# Nanobody variants against sulfurtransferase TusD

The target is sulfurtransferase TusD: MSSLSYCLLVTGPAYGTQQASSAYQFAQALVASDHKLHSVFFYREGVQNGNRLVAPASDEFDLVRAWQAMATQHQCNLFICVAAALRRGVADEQQANELNLSAANLADGFELSGLGSLAEAMMLCDRVVQF

The starting nanobody, numbered sequentially along its chain: EVQLVESGGGLVQPGGSLTLSCAASGFTISTYALAWYRQAPGKKRELVAGVNPEGLLVYMDSVKGRFTISRDNAKNSVYLQMNSLRAEDTAVYYCAALDRSRSDIQYWGQGTLVTVSS

The predicted pose of the binder on its target:
């Protein structure tokens, strides 16, 4: 079977549900199988995967840092819906400054983006999988 | 020679309509995702609408319900019907062919100007 390119949609937060951890496991299996992970798009509660202030207990898997490592190792894009993020208290430096917020908390390796990035991924990727 | 050639741009009043056409030559569009992008002065080029080879349609929220993209593989062309035009739709519109095997845009057209003004 030919190599396929994937975009993953993640709607659940890093902790409290299994949506994001299932997406991460799928991404690991996907890249191990010589398929291409083009991008991961986080929206709704999934925007919390990009919150660098999330601190798991010492015996918990650090999913936010795992996503960061995935992006570095495999050159995939980690996009976070800007509207959903701001509504849920996740902001980069630009948005924090424009909105006069007290701080920015977007983890390195994540990028706030509009739904344009998702639309492009849907046209460029062979598969789009929602979690 | 591979080309994408846009046509149909022009000056139109708010609330008006235009149909943009994009004719491909030197390659067949049937296996490509096709998209319209636009670039207003001083802004980044942004996606407007797209259609993949299987017929999946995507529209940005700013144009959803007002614009319609369609493809005609037999005529090797893609179209953008623009209705209820607004001043903010003023931009140069570009046709693009997206190569899914490379996950990248392979061909761009030269652009056609749409001006929405009283």
């Amino acid at each position: 079977m030919s190599s396929l390119s994937y975009c993953l949609l993640v709607t659940g937060p890093a902790y409290g549900t299994q949506q994001a951890s299932s997406a991460y496991q799928f991404a690991q299996a996907l890249v191990a199988s010589d398929h291409k992970l083009h991008s991961v798009f986080f929206y709704r509660e999934g925007v919390q995967n990009g919150n660098r202030l999330v601190a798991p207990a010492s015996d918990e898997f650090d999913l936010v840092r795992a996503w960061q490592a995935m992006a570095t190792q495999h050159q995939c894009n980690l996009f976070i819906c800007v509207a959903a993020a701001l509504r849920r208290g996740v902001a980069d430096e630009q948005q924090a400054n424009e909105l006069n917020l007290s701080a920015a908390n977007l983890a390195d390796g994540f990028e706030l983006s509009g739904l344009g990035s998702l639309a492009e991924a849907m046209m460029l990727c062979d598969r789009v999988v929602q979690f | 020679e591979v080309q994408l050639v846009e046509s149909g741009g022009g000056l139109v009043q708010p609330g008006g309509s235009l149909t943009l056409s994009c004719a491909a030559s030197g390659f067949t569009i049937s296996t490509y995702a096709l998209a319209w992008y636009r670039q207003a002065p001083g802004k980044k080029r942004e996606l407007v609408a797209g259609v993949n080879p299987e017929g999946l349609l995507v529209y940005m929220d700013s144009v959803k319900g007002r614009f319609t993209i369609s493809r005609d593989n037999a005529k090797n062309s893609v179209y953008l019907q623009m209705n209820s035009l607004r001043a903010e739709d003023t931009a140069v519109y570009y046709c693009a062919a997206l190569d899914r095997s490379r996950s990248d845009i392979q061909y761009w057209g030269q652009g056609t100007l749409v001006t929405v003004s009283s």

All structures and effects on binding here are computed estimates, untested by experiment.

1. R100Y is predicted to be unfavorable for binding TusD, so the starting design remains the running best. In CDR3, R100 lies against target L124 and forms a salt bridge with target D126. With tyrosine there, the nanobody cannot be placed reliably on the target. Losing the positive charge that pairs with D126 is a likely cause.

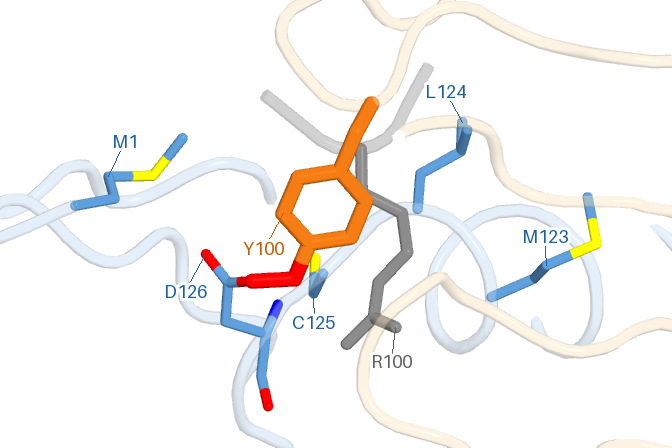
R100Y near target M123, L124, C125 and D126, with the old side chain in gray, the new one in orange and target residues in blue. Dashes in these pictures mark polar contacts in a single prediction; the text counts only contacts that most of the models share.

2. In our computational screen, A33K is predicted to weaken binding and is dropped. A33 in CDR1 only grazes target M123, and the lysine candidate has no dependable binding geometry. A long, charged side chain probably fits poorly beside this hydrophobic methionine.

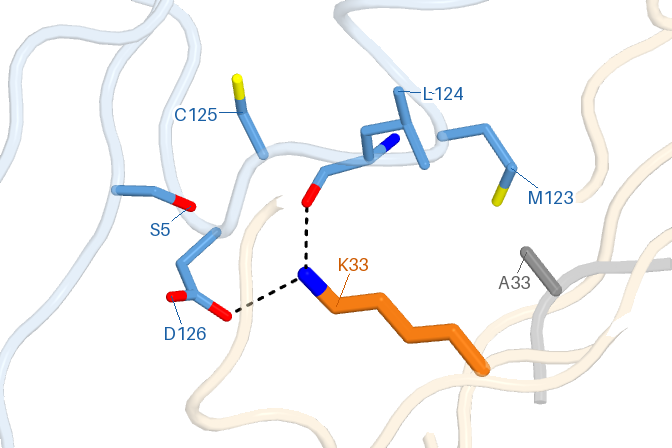
A33K with target S5, M123, L124, C125 and D126.

3. A35Y leaves the nanobody a weaker predicted binder and is not kept. A35, also in CDR1, makes marginal contact with target M123. With tyrosine the modeled complex becomes uncertain, which suggests too little room for an aromatic ring.

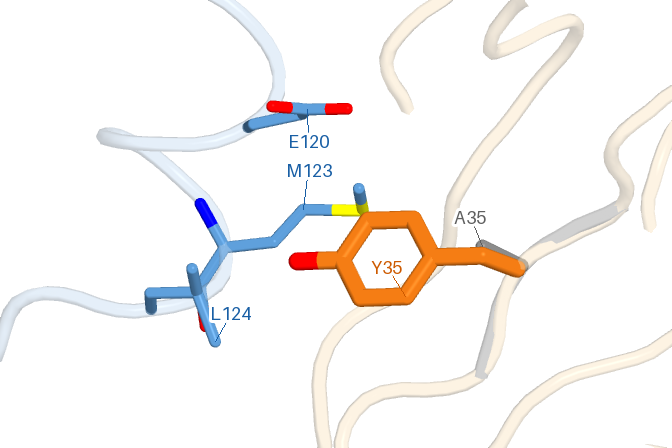
A35Y, laid onto the earlier design's pose, with target E120, M123 and L124.

4. D104G has a favorable predicted effect on binding, and this candidate becomes the running best. Aspartate and glycine alike only brush target L124 from this CDR3 position. Elsewhere in the loop, R100 gains a hydrogen bond to the backbone of target C125, while L98 loses its packing against target M123. Glycine's flexibility may let the loop settle differently, though removing a negative charge could also contribute.

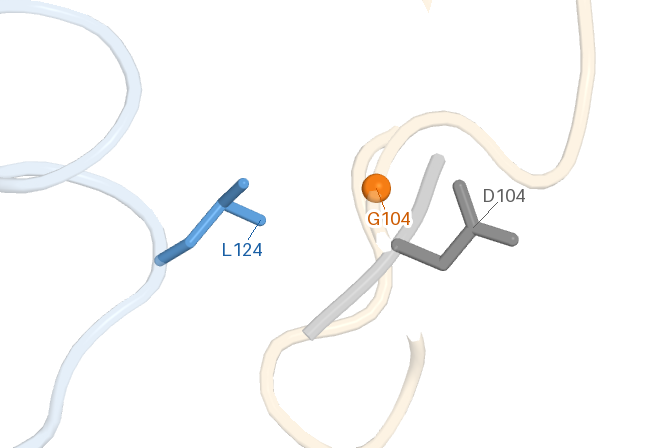
D104G with target L124.

5. The screen predicts that A35L greatly weakens binding, so alanine stays. The light contact of binder A35 with target M123 gives way to a complex with no trustworthy arrangement. Leucine would normally suit a methionine neighbor, so this result, like that for tyrosine, points to a limit on size.

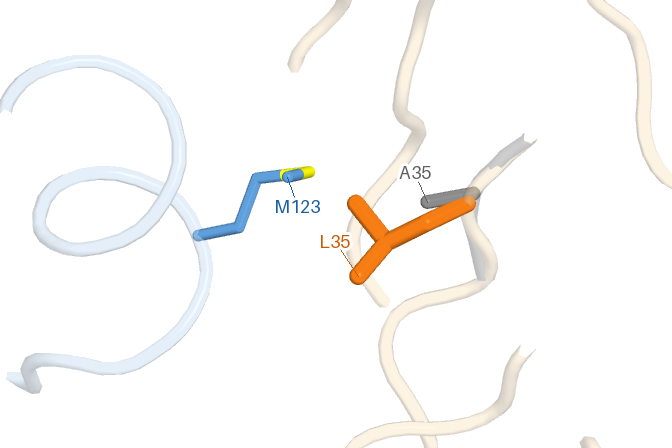
A35L, laid onto the earlier design's pose, with target M123.

6. S103L makes the nanobody a much stronger predicted binder and joins D104G in the running best. S103 in CDR3 scarcely reaches target H38, whereas leucine rests against target S5, K36, H38 and L124. Its branched hydrocarbon side chain appears to cover a patch that serine is too small to fill. Although some of those residues are polar, a lysine's carbon chain and a histidine's ring both offer surface for nonpolar packing.

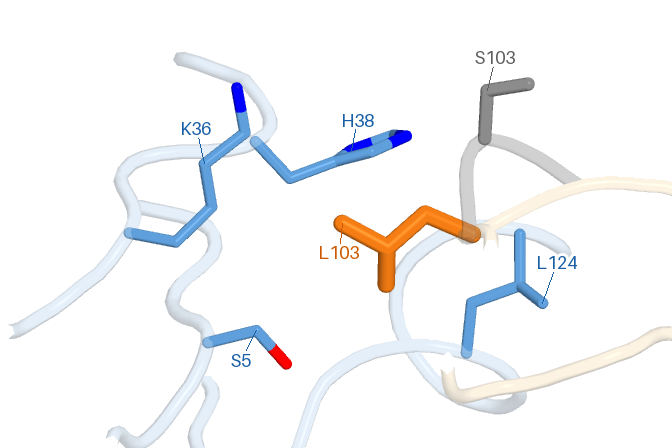
S103L with target S5, K36, H38 and L124.

7. D99L is computed to be highly unfavorable for binding and is discarded. Neither residue at this CDR3 position has much contact with target L124. However, binder L103 loses its packing against target S5 and L124, while framework M60 comes to rest on target G116. D99 may help hold the loop in the shape that seats L103.

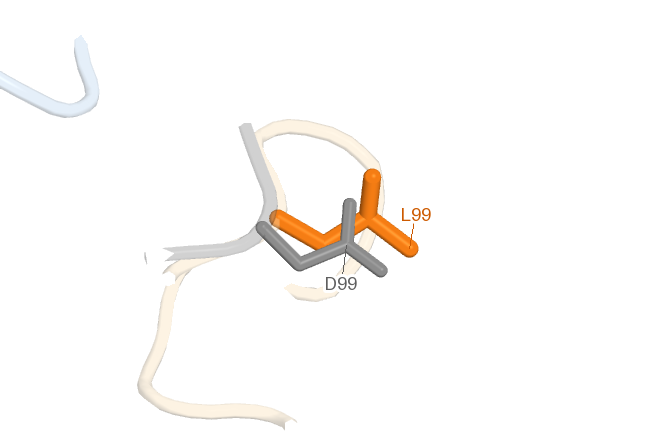
D99L, with no target residue close enough to be drawn.

8. In the screen, G50M is predicted to weaken binding sharply, and glycine is retained. G50 in CDR2 sits just within reach of target M123, and the methionine candidate finds no reliable placement. Having no side chain here may be what leaves room for the target's methionine.

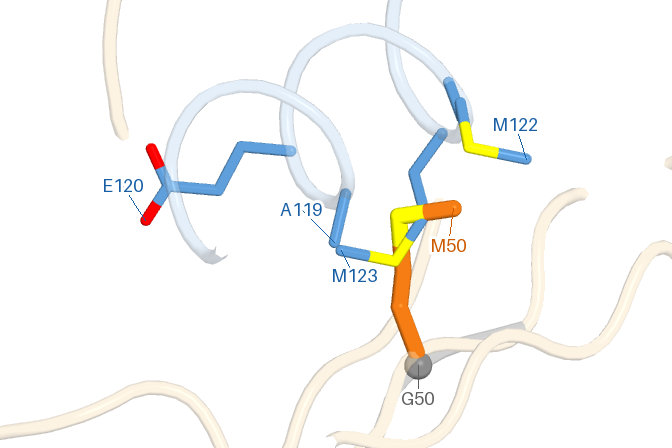
G50M, laid onto the earlier design's pose, with target A119, E120, M122 and M123.

9. L56K yields a weaker predicted binder and is set aside. L56 in CDR2 lies against target M122, while lysine keeps only a glancing contact. The loss of a hydrophobic pairing between leucine and methionine plausibly accounts for the difference.

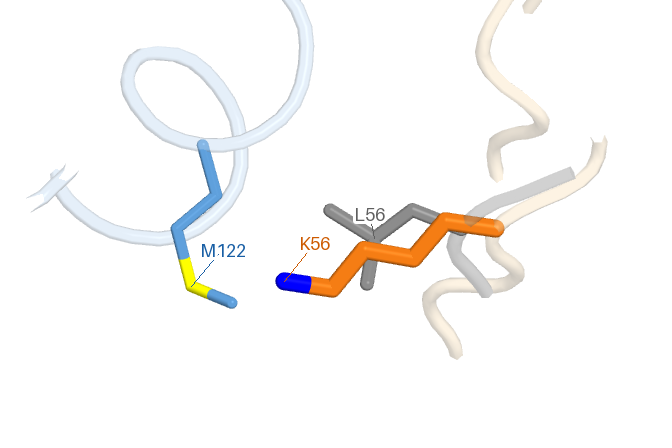
L56K with target M122.

10. L103Y is strongly unfavorable for predicted binding, so leucine stays. The binder's tyrosine still meets target S5, K36 and H38 but no longer packs against target L124. The longer, flat ring seems unable to reproduce the fit between the leucines, which may be an important part of this patch.

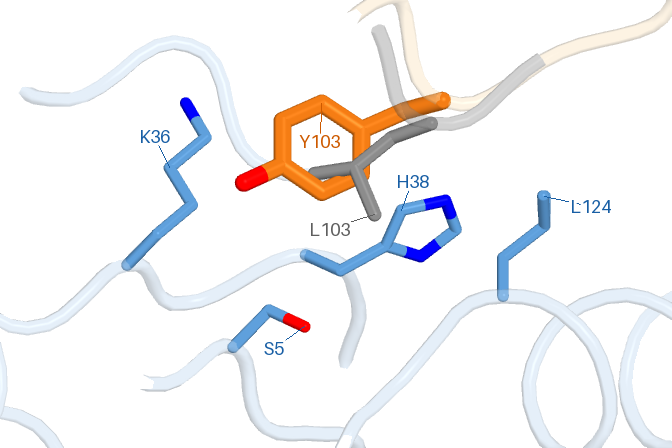
L103Y with target S5, K36, H38 and L124.

11. Our screen predicts much weaker binding for R100W, and the edit is dropped. In the running best, R100 lies along target L124, hydrogen bonds to its backbone and forms the salt bridge with target D126. The tryptophan candidate has no well-defined position on TusD. As with tyrosine, an aromatic ring apparently cannot replace arginine's flexible reach and positive charge.

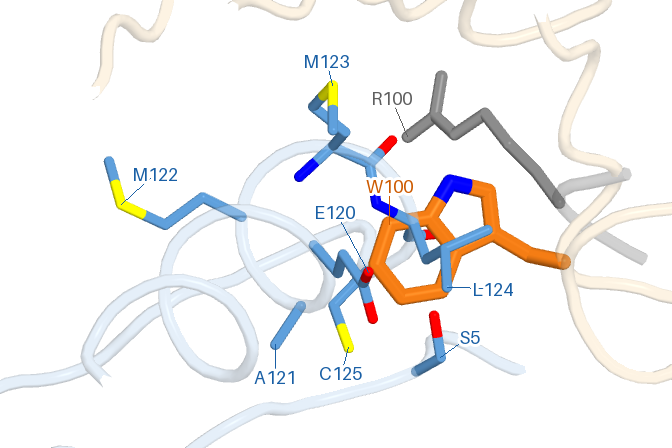
R100W, laid onto the earlier design's pose, with target S5 and E120 through C125.

12. A35L, now tried with S103L present, leaves the nanobody a far weaker predicted binder and is again discarded. Binder A35 still only skims target M123, and leucine again makes the modeled complex unreliable. The added CDR3 packing does not seem to offset the presumed crowding.

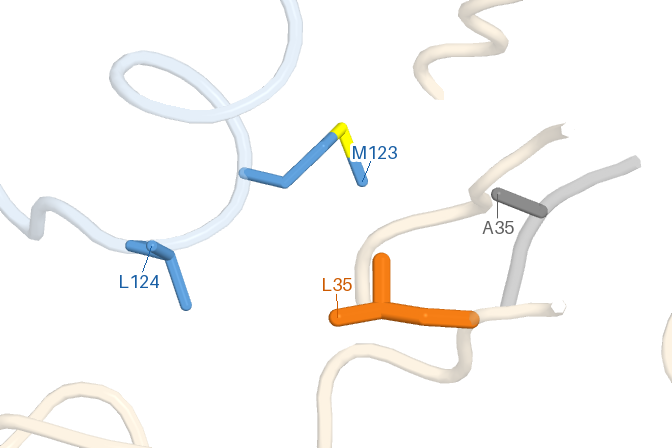
A35L with target M123 and L124.

13. P53D is predicted to favor binding and is carried forward with S103L and D104G. Neither proline nor aspartate at this CDR2 position makes a consistent contact with TusD, so the contacts do not explain the gain. A change in loop flexibility or surface charge is possible.

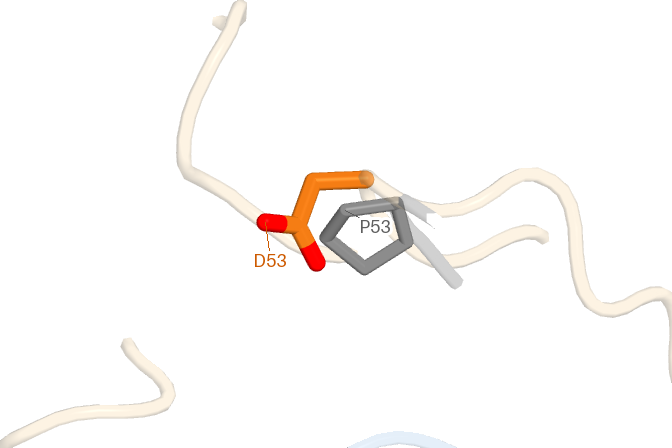
P53D, with no target residue close enough to be drawn.

14. In the computational screen, V58F is predicted to weaken binding, and valine is kept. V58 in CDR2 sits against target A119 and M123, while phenylalanine contacts M122 and M123. Binder L98 regains its packing against target M123, but binder N52 loses its own, and binder R100 loses a hydrogen bond to that residue's backbone. Binder L56 also stops packing against target M122. The larger ring appears to disturb the fit of the surrounding interface.

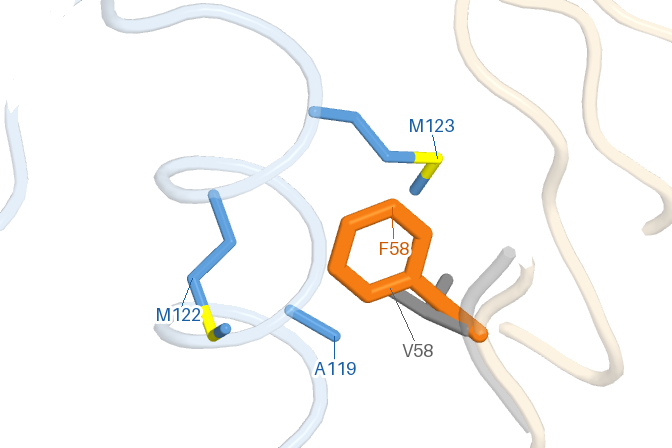
V58F with target A119, M122 and M123.

15. L103D gives a much weaker predicted binder and is not adopted. The binder's aspartate forms a salt bridge with target K36 and a hydrogen bond to target H38, replacing leucine's packing against target S5, K36, H38 and L124. These polar bonds probably fail to repay the lost packing and the cost of stripping water from a charged group.

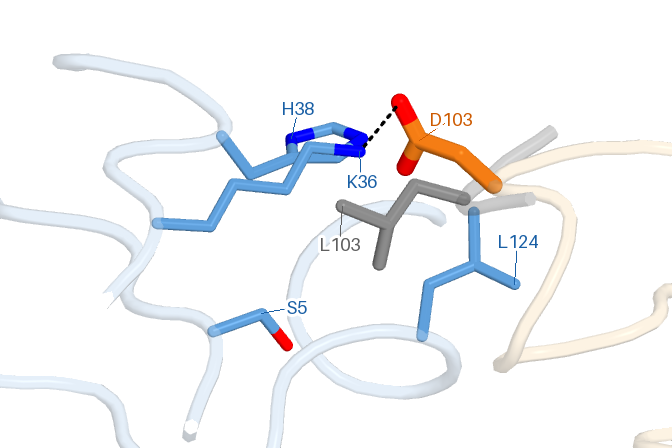
L103D with target S5, K36, H38 and L124.

16. L103E is predicted to be very unfavorable for binding, leaving the running best unchanged. Glutamate makes no lasting contact with the target patch that leucine covers. Binder R100 also loses its hydrogen bond to the backbone of target L124, while binder M60 gains contact with target G116. As with aspartate, a negative charge seems a poor substitute for a nonpolar fit, despite the target's K36.

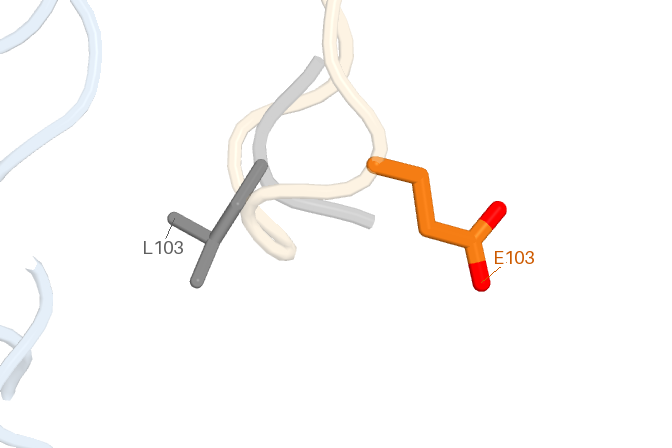
L103E, with the old binder laid onto the new pose and no target residue close enough to be drawn.

The best design overall carries P53D, S103L and D104G. It is predicted to bind far better than the starting design, with moderate confidence in its modeled interface.

Its sequence is: EVQLVESGGGLVQPGGSLTLSCAASGFTISTYALAWYRQAPGKKRELVAGVNDEGLLVYMDSVKGRFTISRDNAKNSVYLQMNSLRAEDTAVYYCAALDRSRLGIQYWGQGTLVTVSS

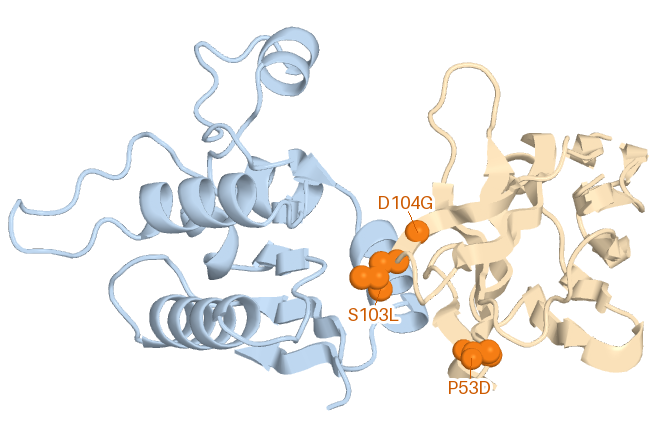
The whole final complex, with TusD in pale blue, the nanobody in pale orange and the side chains that differ from the start as orange spheres.

Against TusD, the predictions favor a binder that covers the hydrophobic helical residues A119, M122, M123 and L124 and adds polar bonds around them. In CDR3, they favor leucine at 103, spanning target S5, K36, H38 and L124, and arginine at 100, which pairs with target D126 and hydrogen bonds to the target backbone from M123 to C125. In CDR2, they favor aliphatic side chains of modest size: L56 against target M122, and V58 against target A119 and M123.

Other modeled contacts come from binder positions that are never varied. Y37 hydrogen bonds to target E120, L47 and N52 lie against target M123, N52 also bonds to its backbone, and L98 meets target L124. Among binder positions with little or no target contact, the predictions prefer glycine at 104 and aspartate at 53 and 99.

The predictions disfavor large side chains at binder A33, A35 and G50, which all lie near target M123. They also argue against aromatic rings at binder positions 58, 100 and 103, leucine in place of D99, lysine in place of L56, and an acidic residue in place of L103, even when it adds a salt bridge.